The target was a nucleotidyltransferase domain-containing protein from Alphaproteobacteria.

Target sequence: MPEPDLSLVREFKRRAEAALPGRIAKVVLYGSRARNDARPDSDWDVAVFVHGKPAAHEQDALSDIGFDLLMEVGEHIHPIALDTARAEEDSWFMETVRRDGRAA

Starting nanobody, numbered sequentially along the chain: EVQLVESGGGVVQPGGSLRLSCVASRITFSIEILAWYRQTPGNQRDWLATIIGPDETWYADSVKGRFTVSRDNAKNTVYLQMNSLRPEDTALYYCRDMQDGYWGQGTLVTVSS

Structure prediction before any mutation:
């Protein structure tokens, strides 16, 4: 299977780290783009693991970066901020992220 | 395949309230993470609120204290309760399944006198 192209997600990560210094633990592409079964118009689903509980201003900042990239390159990025402590959680969502995810 | 349908939009006076619904159908599992967004004509789409699991929520500063997300798993429904509505809340409101990336079609909210 070809690897997904992570260049967009790595750019998102660079901006996220600049906007939220010291807060970002890990940025993981998941969903159809990570599985390489996306349609051309599919969104980019990005899990952003932060240290401790995410704050509202952090989610807002991540969403603003997604919007900036939409305006620059025409790709829809939908980030979700998550406490890194949730990464080993026994839930359907986290199993999907662990199974399909690609760390940037 | 998940299908999301928003409803509850309409015309309301400033200071009024509306409750939006996002109903999930044709799913094997409950939606664990859902977010609400809104978009005004010719403008950017804004994130509003996220709910994870039964009751973990957070909100954009522009709506905090006025909007509340809740869910009823028996009905596969997530709600957005909107209070103290302002003309700038006029927008097309979308729900999004953050796990699989599905969007609803949107429901229009108009706040005008």
């Amino acid at each position: 299977m070809p690897e997904p192209d992570l260049s967009l997600v790595r750019e998102f990560k660079r901006r996220a780290e600049a906007a939220l210094p010291g807060r970002i633990a890990k940025v993981v592409l998941y969903g159809s783009r990570a599985r390489n079964d996306a349609r051309p118009d599919s969104d980019w689903d990005v899990a952003v693991f932060v240290h401790g509980k995410p704050a509202a201003h952090e989610q807002d900042a991540l969403s603003d970066i997604g919007f900036d990239l939409l305006m620059e390159v025409g790709e829809h990025i939908h980030p979700i901020a998550l406490d890194t402590a949730r990464a080993e959680e026994d839930s359907w969502f986290m199993e999907t992220v662990r199974r399909d995810g690609r760390a940037a | 395949e998940v299908q999301l349908v928003e409803s509850g939009g309409g015309v309301v006076q400033p200071g009024g309230s509306l409750r939006l619904s996002c109903v999930a159908s044709r799913i094997t599992f409950s939606i664990e993470i859902l977010a609400w967004y809104r978009q005004t004509p010719g403008n950017q789409r804004d994130w509003l609120a996220t709910i994870i699991g039964p009751d973990e929520t957070w909100y954009a500063d522009s709506v905090k204290g006025r909007f509340t997300v809740s869910r009823d798993n028996a009905k596969n429904t997530v709600y957005l309760q909107m209070n103290s509505l302002r003309p700038e809340d006029t927008a097309l409101y979308y729900c999004r399944d953050m796990q699989d990336g599905y969007w609803g079609q949107g429901t229009l909210v108009t706040v005008s006198s």

All structures and binding effects described here are model predictions, not experimental findings.

The first variant carried R96E in the binder's CDR3, where arginine had formed salt bridges with target D43 and D45 and rested against H78. The substitution lowered predicted affinity. No reliable pose emerged, but a glutamate would probably be repelled by the two aspartates.

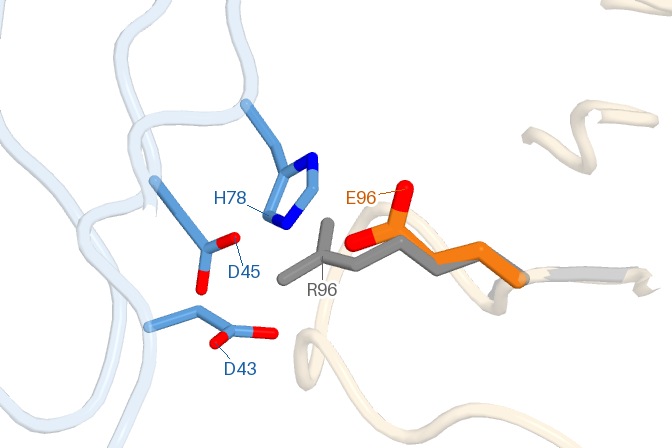
R96E (old side chain gray, new orange, target residues blue) overlaid on the earlier design's pose, beside target D43, D45 and H78. Here and below, any dashes link polar atoms that lie close in one sampled model; the description keeps to bonds found in a majority of the models.

F29Y added a hydroxyl to a CDR1 ring that lay against target W92. In its presence, modelled binding appeared unaffected. The pose was uncertain, though tyrosine may offer much the same aromatic surface.

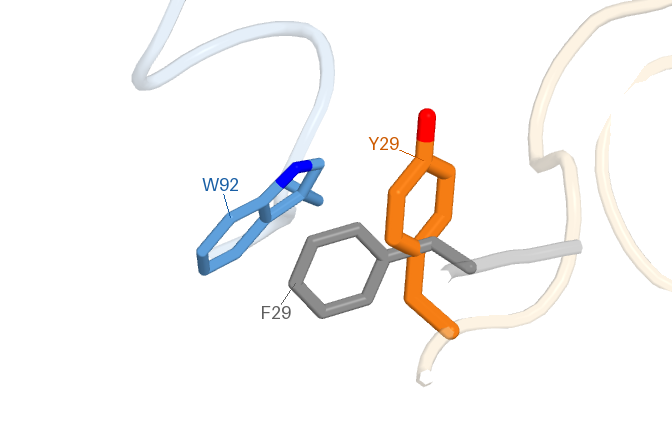
F29Y beside target W92.

Q99W replaced a CDR3 glutamine that touched target W92 and F93. The predicted interface was worse than the starting design's. The binder could not be placed with confidence, so crowding by the bulky indole is only a possible explanation.

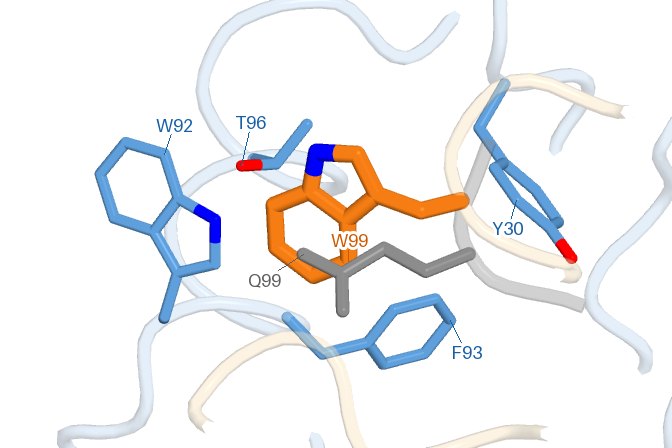
Q99W with target Y30, W92, F93 and T96.

I33V shortened a CDR1 side chain lying on target I80 and F93, while R96K changed the residue paired with target D43 and D45. Together they left computed binding about unchanged. No dependable pose resulted, but both substitutions preserved the original chemistry, hydrophobic and cationic respectively.

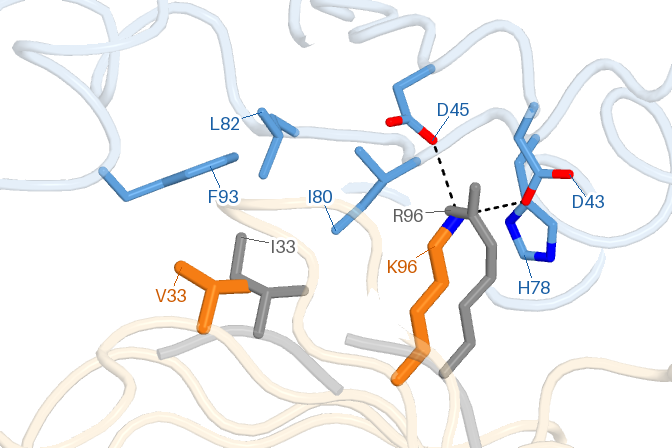
R96K and I33V with target D43, D45, H78, I80, L82 and F93.

Q99V and G101S came together in CDR3, where the glutamine had contacted target W92 and F93 and the glycine had only grazed D45. The pair brought a predicted affinity gain and became the working design. V99 sat against F93, and S101 hydrogen-bonded to D45. A compact hydrophobe and a small hydroxyl plausibly suited these partners, though their contributions could not be separated.

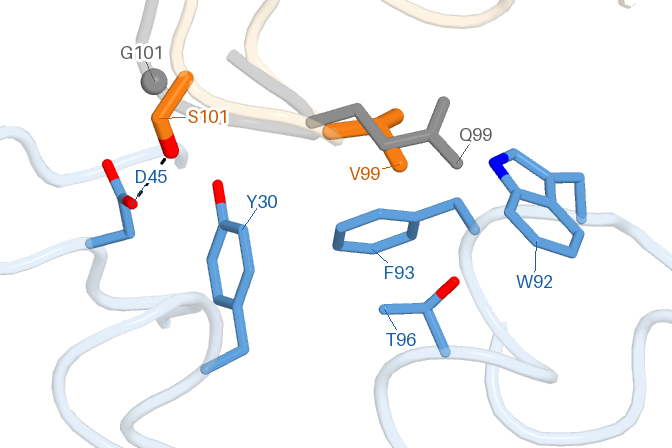
Q99V and G101S with target Y30, D45, W92, F93 and T96.

The next variant combined E32V, V99K and S101Y. In CDR1, E32 had touched target W92 and F93 and hydrogen-bonded to S91 and the F93 backbone; V99 had contacted F93, and S101 had bonded to D45. The variant showed far poorer predicted binding and no trustworthy pose. Lost hydrogen bonds, a charge beside aromatic rings or extra bulk at 101 could each have contributed.

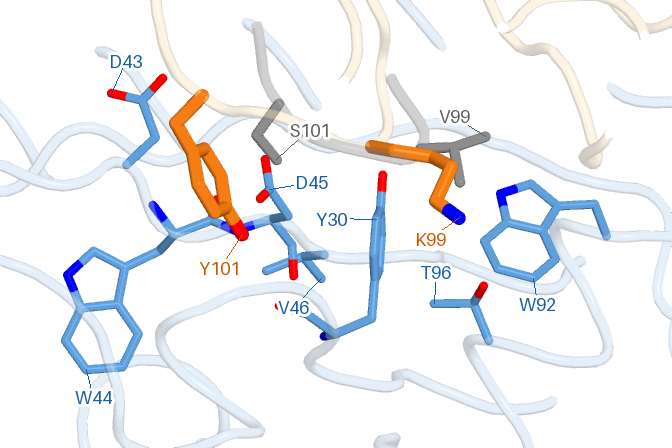
S101Y and V99K overlaid on the earlier design's pose, with target Y30, D43, W44, D45, V46, W92 and T96.

T50N altered a CDR2 threonine that just brushed target I80. Predicted affinity stayed about level, and the substitution was not kept. N50 hydrogen-bonded to target Q59 and touched I80, but binder M98 lost its own I80 contact, perhaps offsetting the gain.

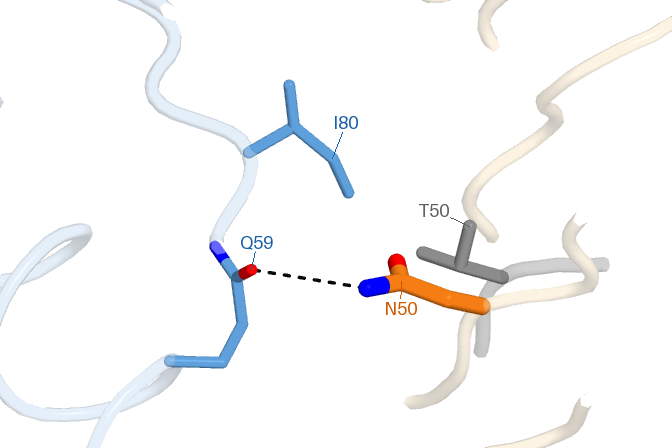
T50N with target Q59 and I80.

I52L, E56Y and V99E were tried together. In CDR2, I52 had leaned on target R86 and E56 had formed a salt bridge with it, while V99 lay on F93. Modelled binding appeared greatly diminished. Without a reliable pose the cause remained open, although removing the salt bridge and putting a charge beside F93 were both plausible costs.

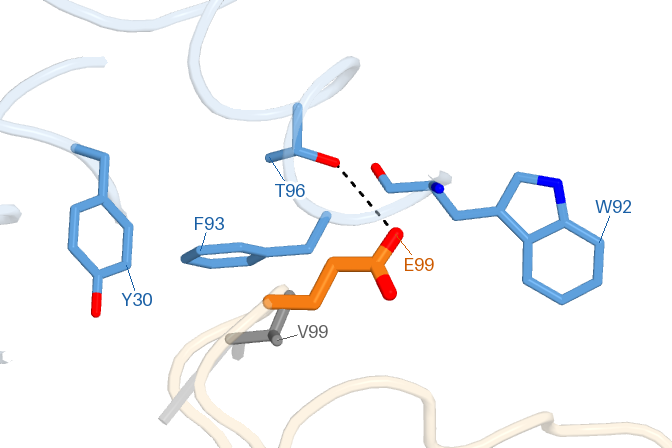
V99E with target Y30, W92, F93 and T96.

F29H, W58L and D100E changed one residue in each CDR. In the working design F29 had no stable target contact, W58 scarcely reached target P54, and D100 scarcely reached W92. The predicted interface was far better, and all three substitutions were carried forward. H29 rested on W92, E100 hydrogen-bonded to it, and L58 settled against target P54, A55 and A56, although binder M98 left I80. Leucine may have fitted that small nonpolar patch better than tryptophan, but no substitution could be credited alone.

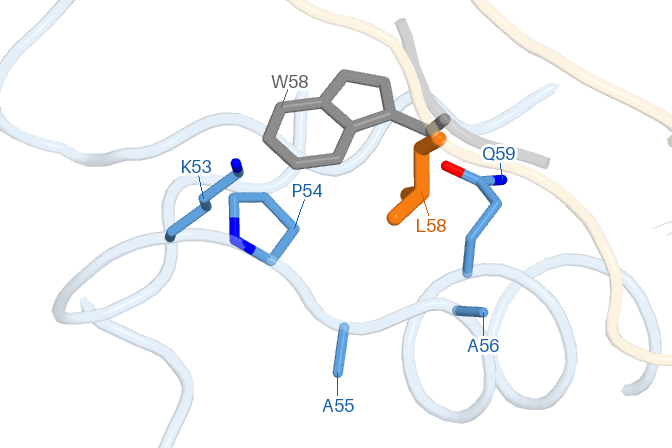
W58L with target K53, P54, A55, A56 and Q59.

E32Y replaced a glutamate that now touched target S91 and W92 and hydrogen-bonded to the backbone of W92 and F93. It weakened predicted binding. Y32 bonded to target R86 and E89 and lay against E89 and S91, and binder M98 regained I80. These contacts apparently did not make up for the lost backbone bonds.

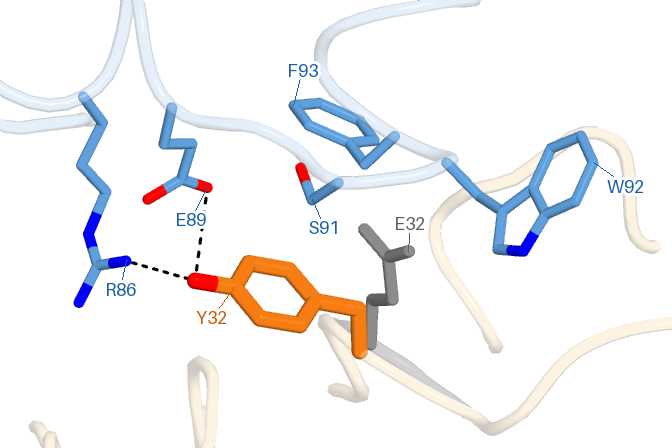
E32Y with target R86, E89, S91, W92 and F93.

I33V was then tested alone, trimming the isoleucine on target I80 and F93. It made little predicted difference and was not adopted. Valine kept both contacts, suggesting that either branched hydrophobe could serve. Elsewhere, binder M98 recovered I80 and E100 lost its bond to target W92.

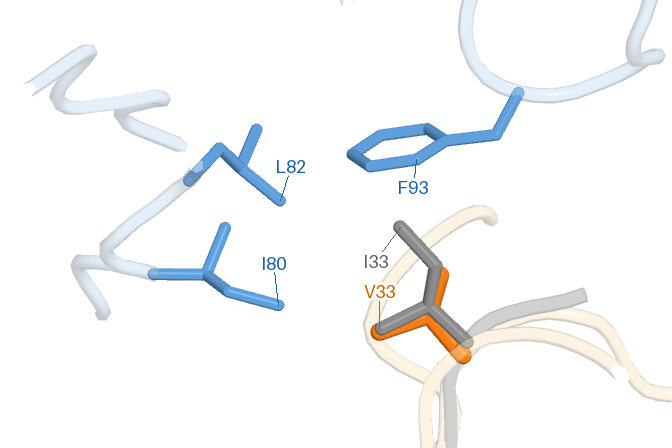
I33V with target I80, L82 and F93.

H29N exchanged the histidine on target W92 for a smaller amide. The variant showed essentially unchanged computed binding, so histidine stayed. N29 still touched W92, while binder E32 gained a bond to target S91 and binder W47 reached A56. As with F29Y, position 29 seemed tolerant.

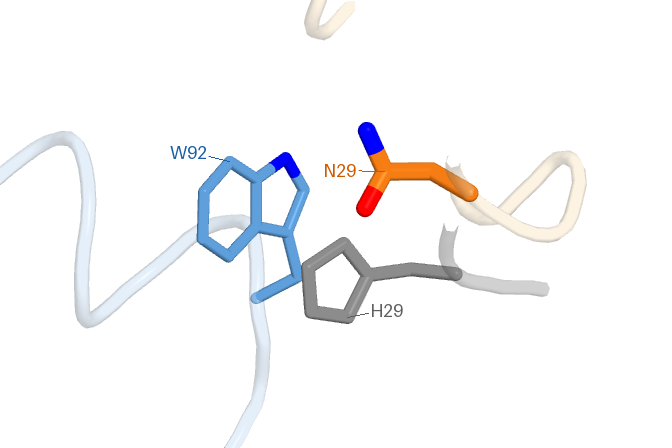
H29N beside target W92.

R96P removed the arginine that still bridged target D43 and D45 and touched H78. It raised predicted affinity and joined the working design. P96 kept only the H78 contact, but the binder's framework engaged further: Y37 met target F67 and hydrogen-bonded to H78, and Q44 reached M71. Binder L58 lost A56, and E100 lost its W92 bond. Proline may have stiffened the base of CDR3 or let the framework approach. The salt bridges were evidently dispensable, so the earlier R96E penalty more likely reflected added negative charge.

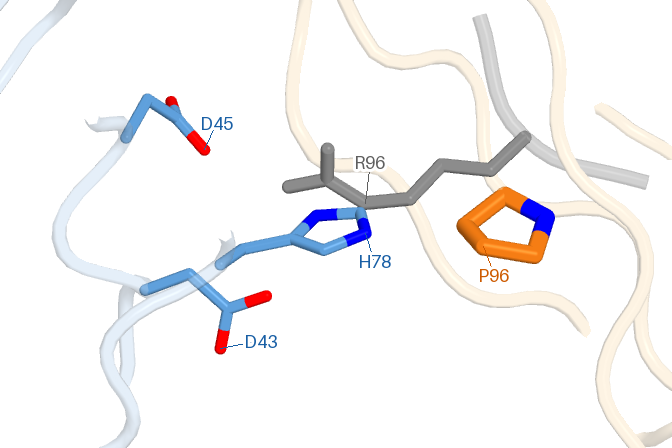
R96P with target D43, D45 and H78.

M98Q changed a CDR3 methionine that lay on target H78 and I80 and bonded through its backbone to target Y30. Modelled binding appeared unaffected, and methionine was retained. Q98 kept the backbone bond and the I80 contact, adding hydrogen bonds to target Y30 and the H78 backbone, while binder W103 shifted from H78 to H76. The new bonds may only have repaid the cost of burying an amide.

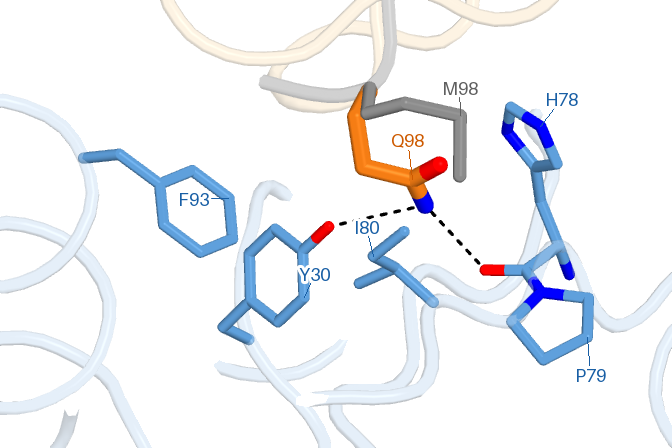
M98Q with target Y30, H78, P79, I80 and F93.

S101K replaced the serine that touched target D43 and hydrogen-bonded to D45. The predicted interface was far worse. K101 lay against D45 and H78 without forming a salt bridge. Although binder L58 regained A56, framework Y37 and R45 lost target F67, and Q44 lost M71. The long side chain probably displaced the binder, so fit seemed to matter more here than complementary charge.

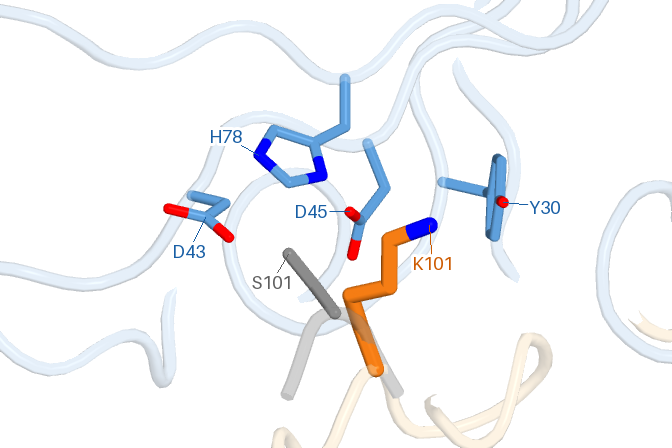
S101K with target Y30, D43, D45 and H78.

S30Y enlarged a CDR1 serine that had no consistent target contact. It strengthened predicted binding and was kept. The new tyrosine and binder I27 both met target W92, L58 regained A56, and E100 bonded to the backbone of target S32. Binder E32 gave up its W92 contacts, and W103 left H78. Fuller coverage of the tryptophan probably outweighed those losses.

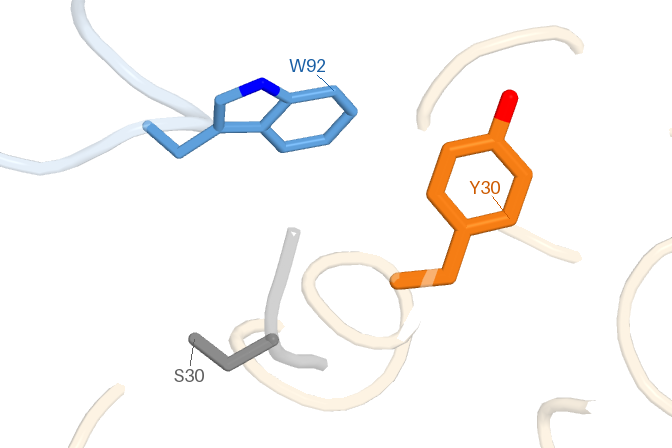
S30Y beside target W92, with the old binder overlaid on the new pose.

That variant was the best overall, carrying F29H, S30Y, W58L, R96P, Q99V, D100E and G101S. It had a confidently modelled interface and far better predicted binding than the starting design.

Final sequence: EVQLVESGGGVVQPGGSLRLSCVASRITHYIEILAWYRQTPGNQRDWLATIIGPDETLYADSVKGRFTVSRDNAKNTVYLQMNSLRPEDTALYYCPDMVESYWGQGTLVTVSS

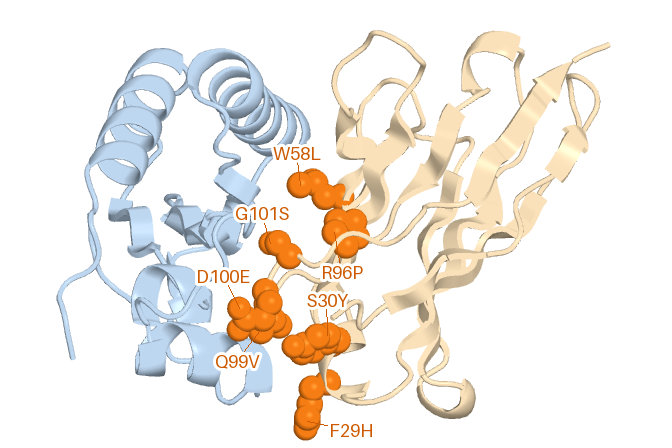
The final complex, with the target pale blue, the binder pale orange and side chains that differ from the start as orange spheres.

Against this target, the predictions favored surrounding W92 with binder I27, H29, Y30 and V99, with an aromatic ring useful at 30 and latitude at 29. Target I80 and F93 suited a branched hydrophobe at binder 33, with methionine or glutamine at 98 also covering I80. Near target D43, D45 and H78, compact residues fared best: proline at 96 and a hydrogen-bonding serine at 101. The best design also placed L58 on target P54 to A56 and paired E56 with target R86 and E100 with target R35, though none of these was tested alone. Its framework contributed Y37, Q44 and R45 around target F67, and W47 on target A56, Q59 and D60.

The predictions disfavored glutamate at binder 96, tryptophan at 99, lysine at 101 and tyrosine at 32, although the original E32 was no longer a steady contact in the final pose. Charges at 99 were suspect too, but appeared only alongside other substitutions. Extra hydrogen bonds at 50 and 98 brought no clear predicted benefit, so close fit appeared to matter more than added polar contacts.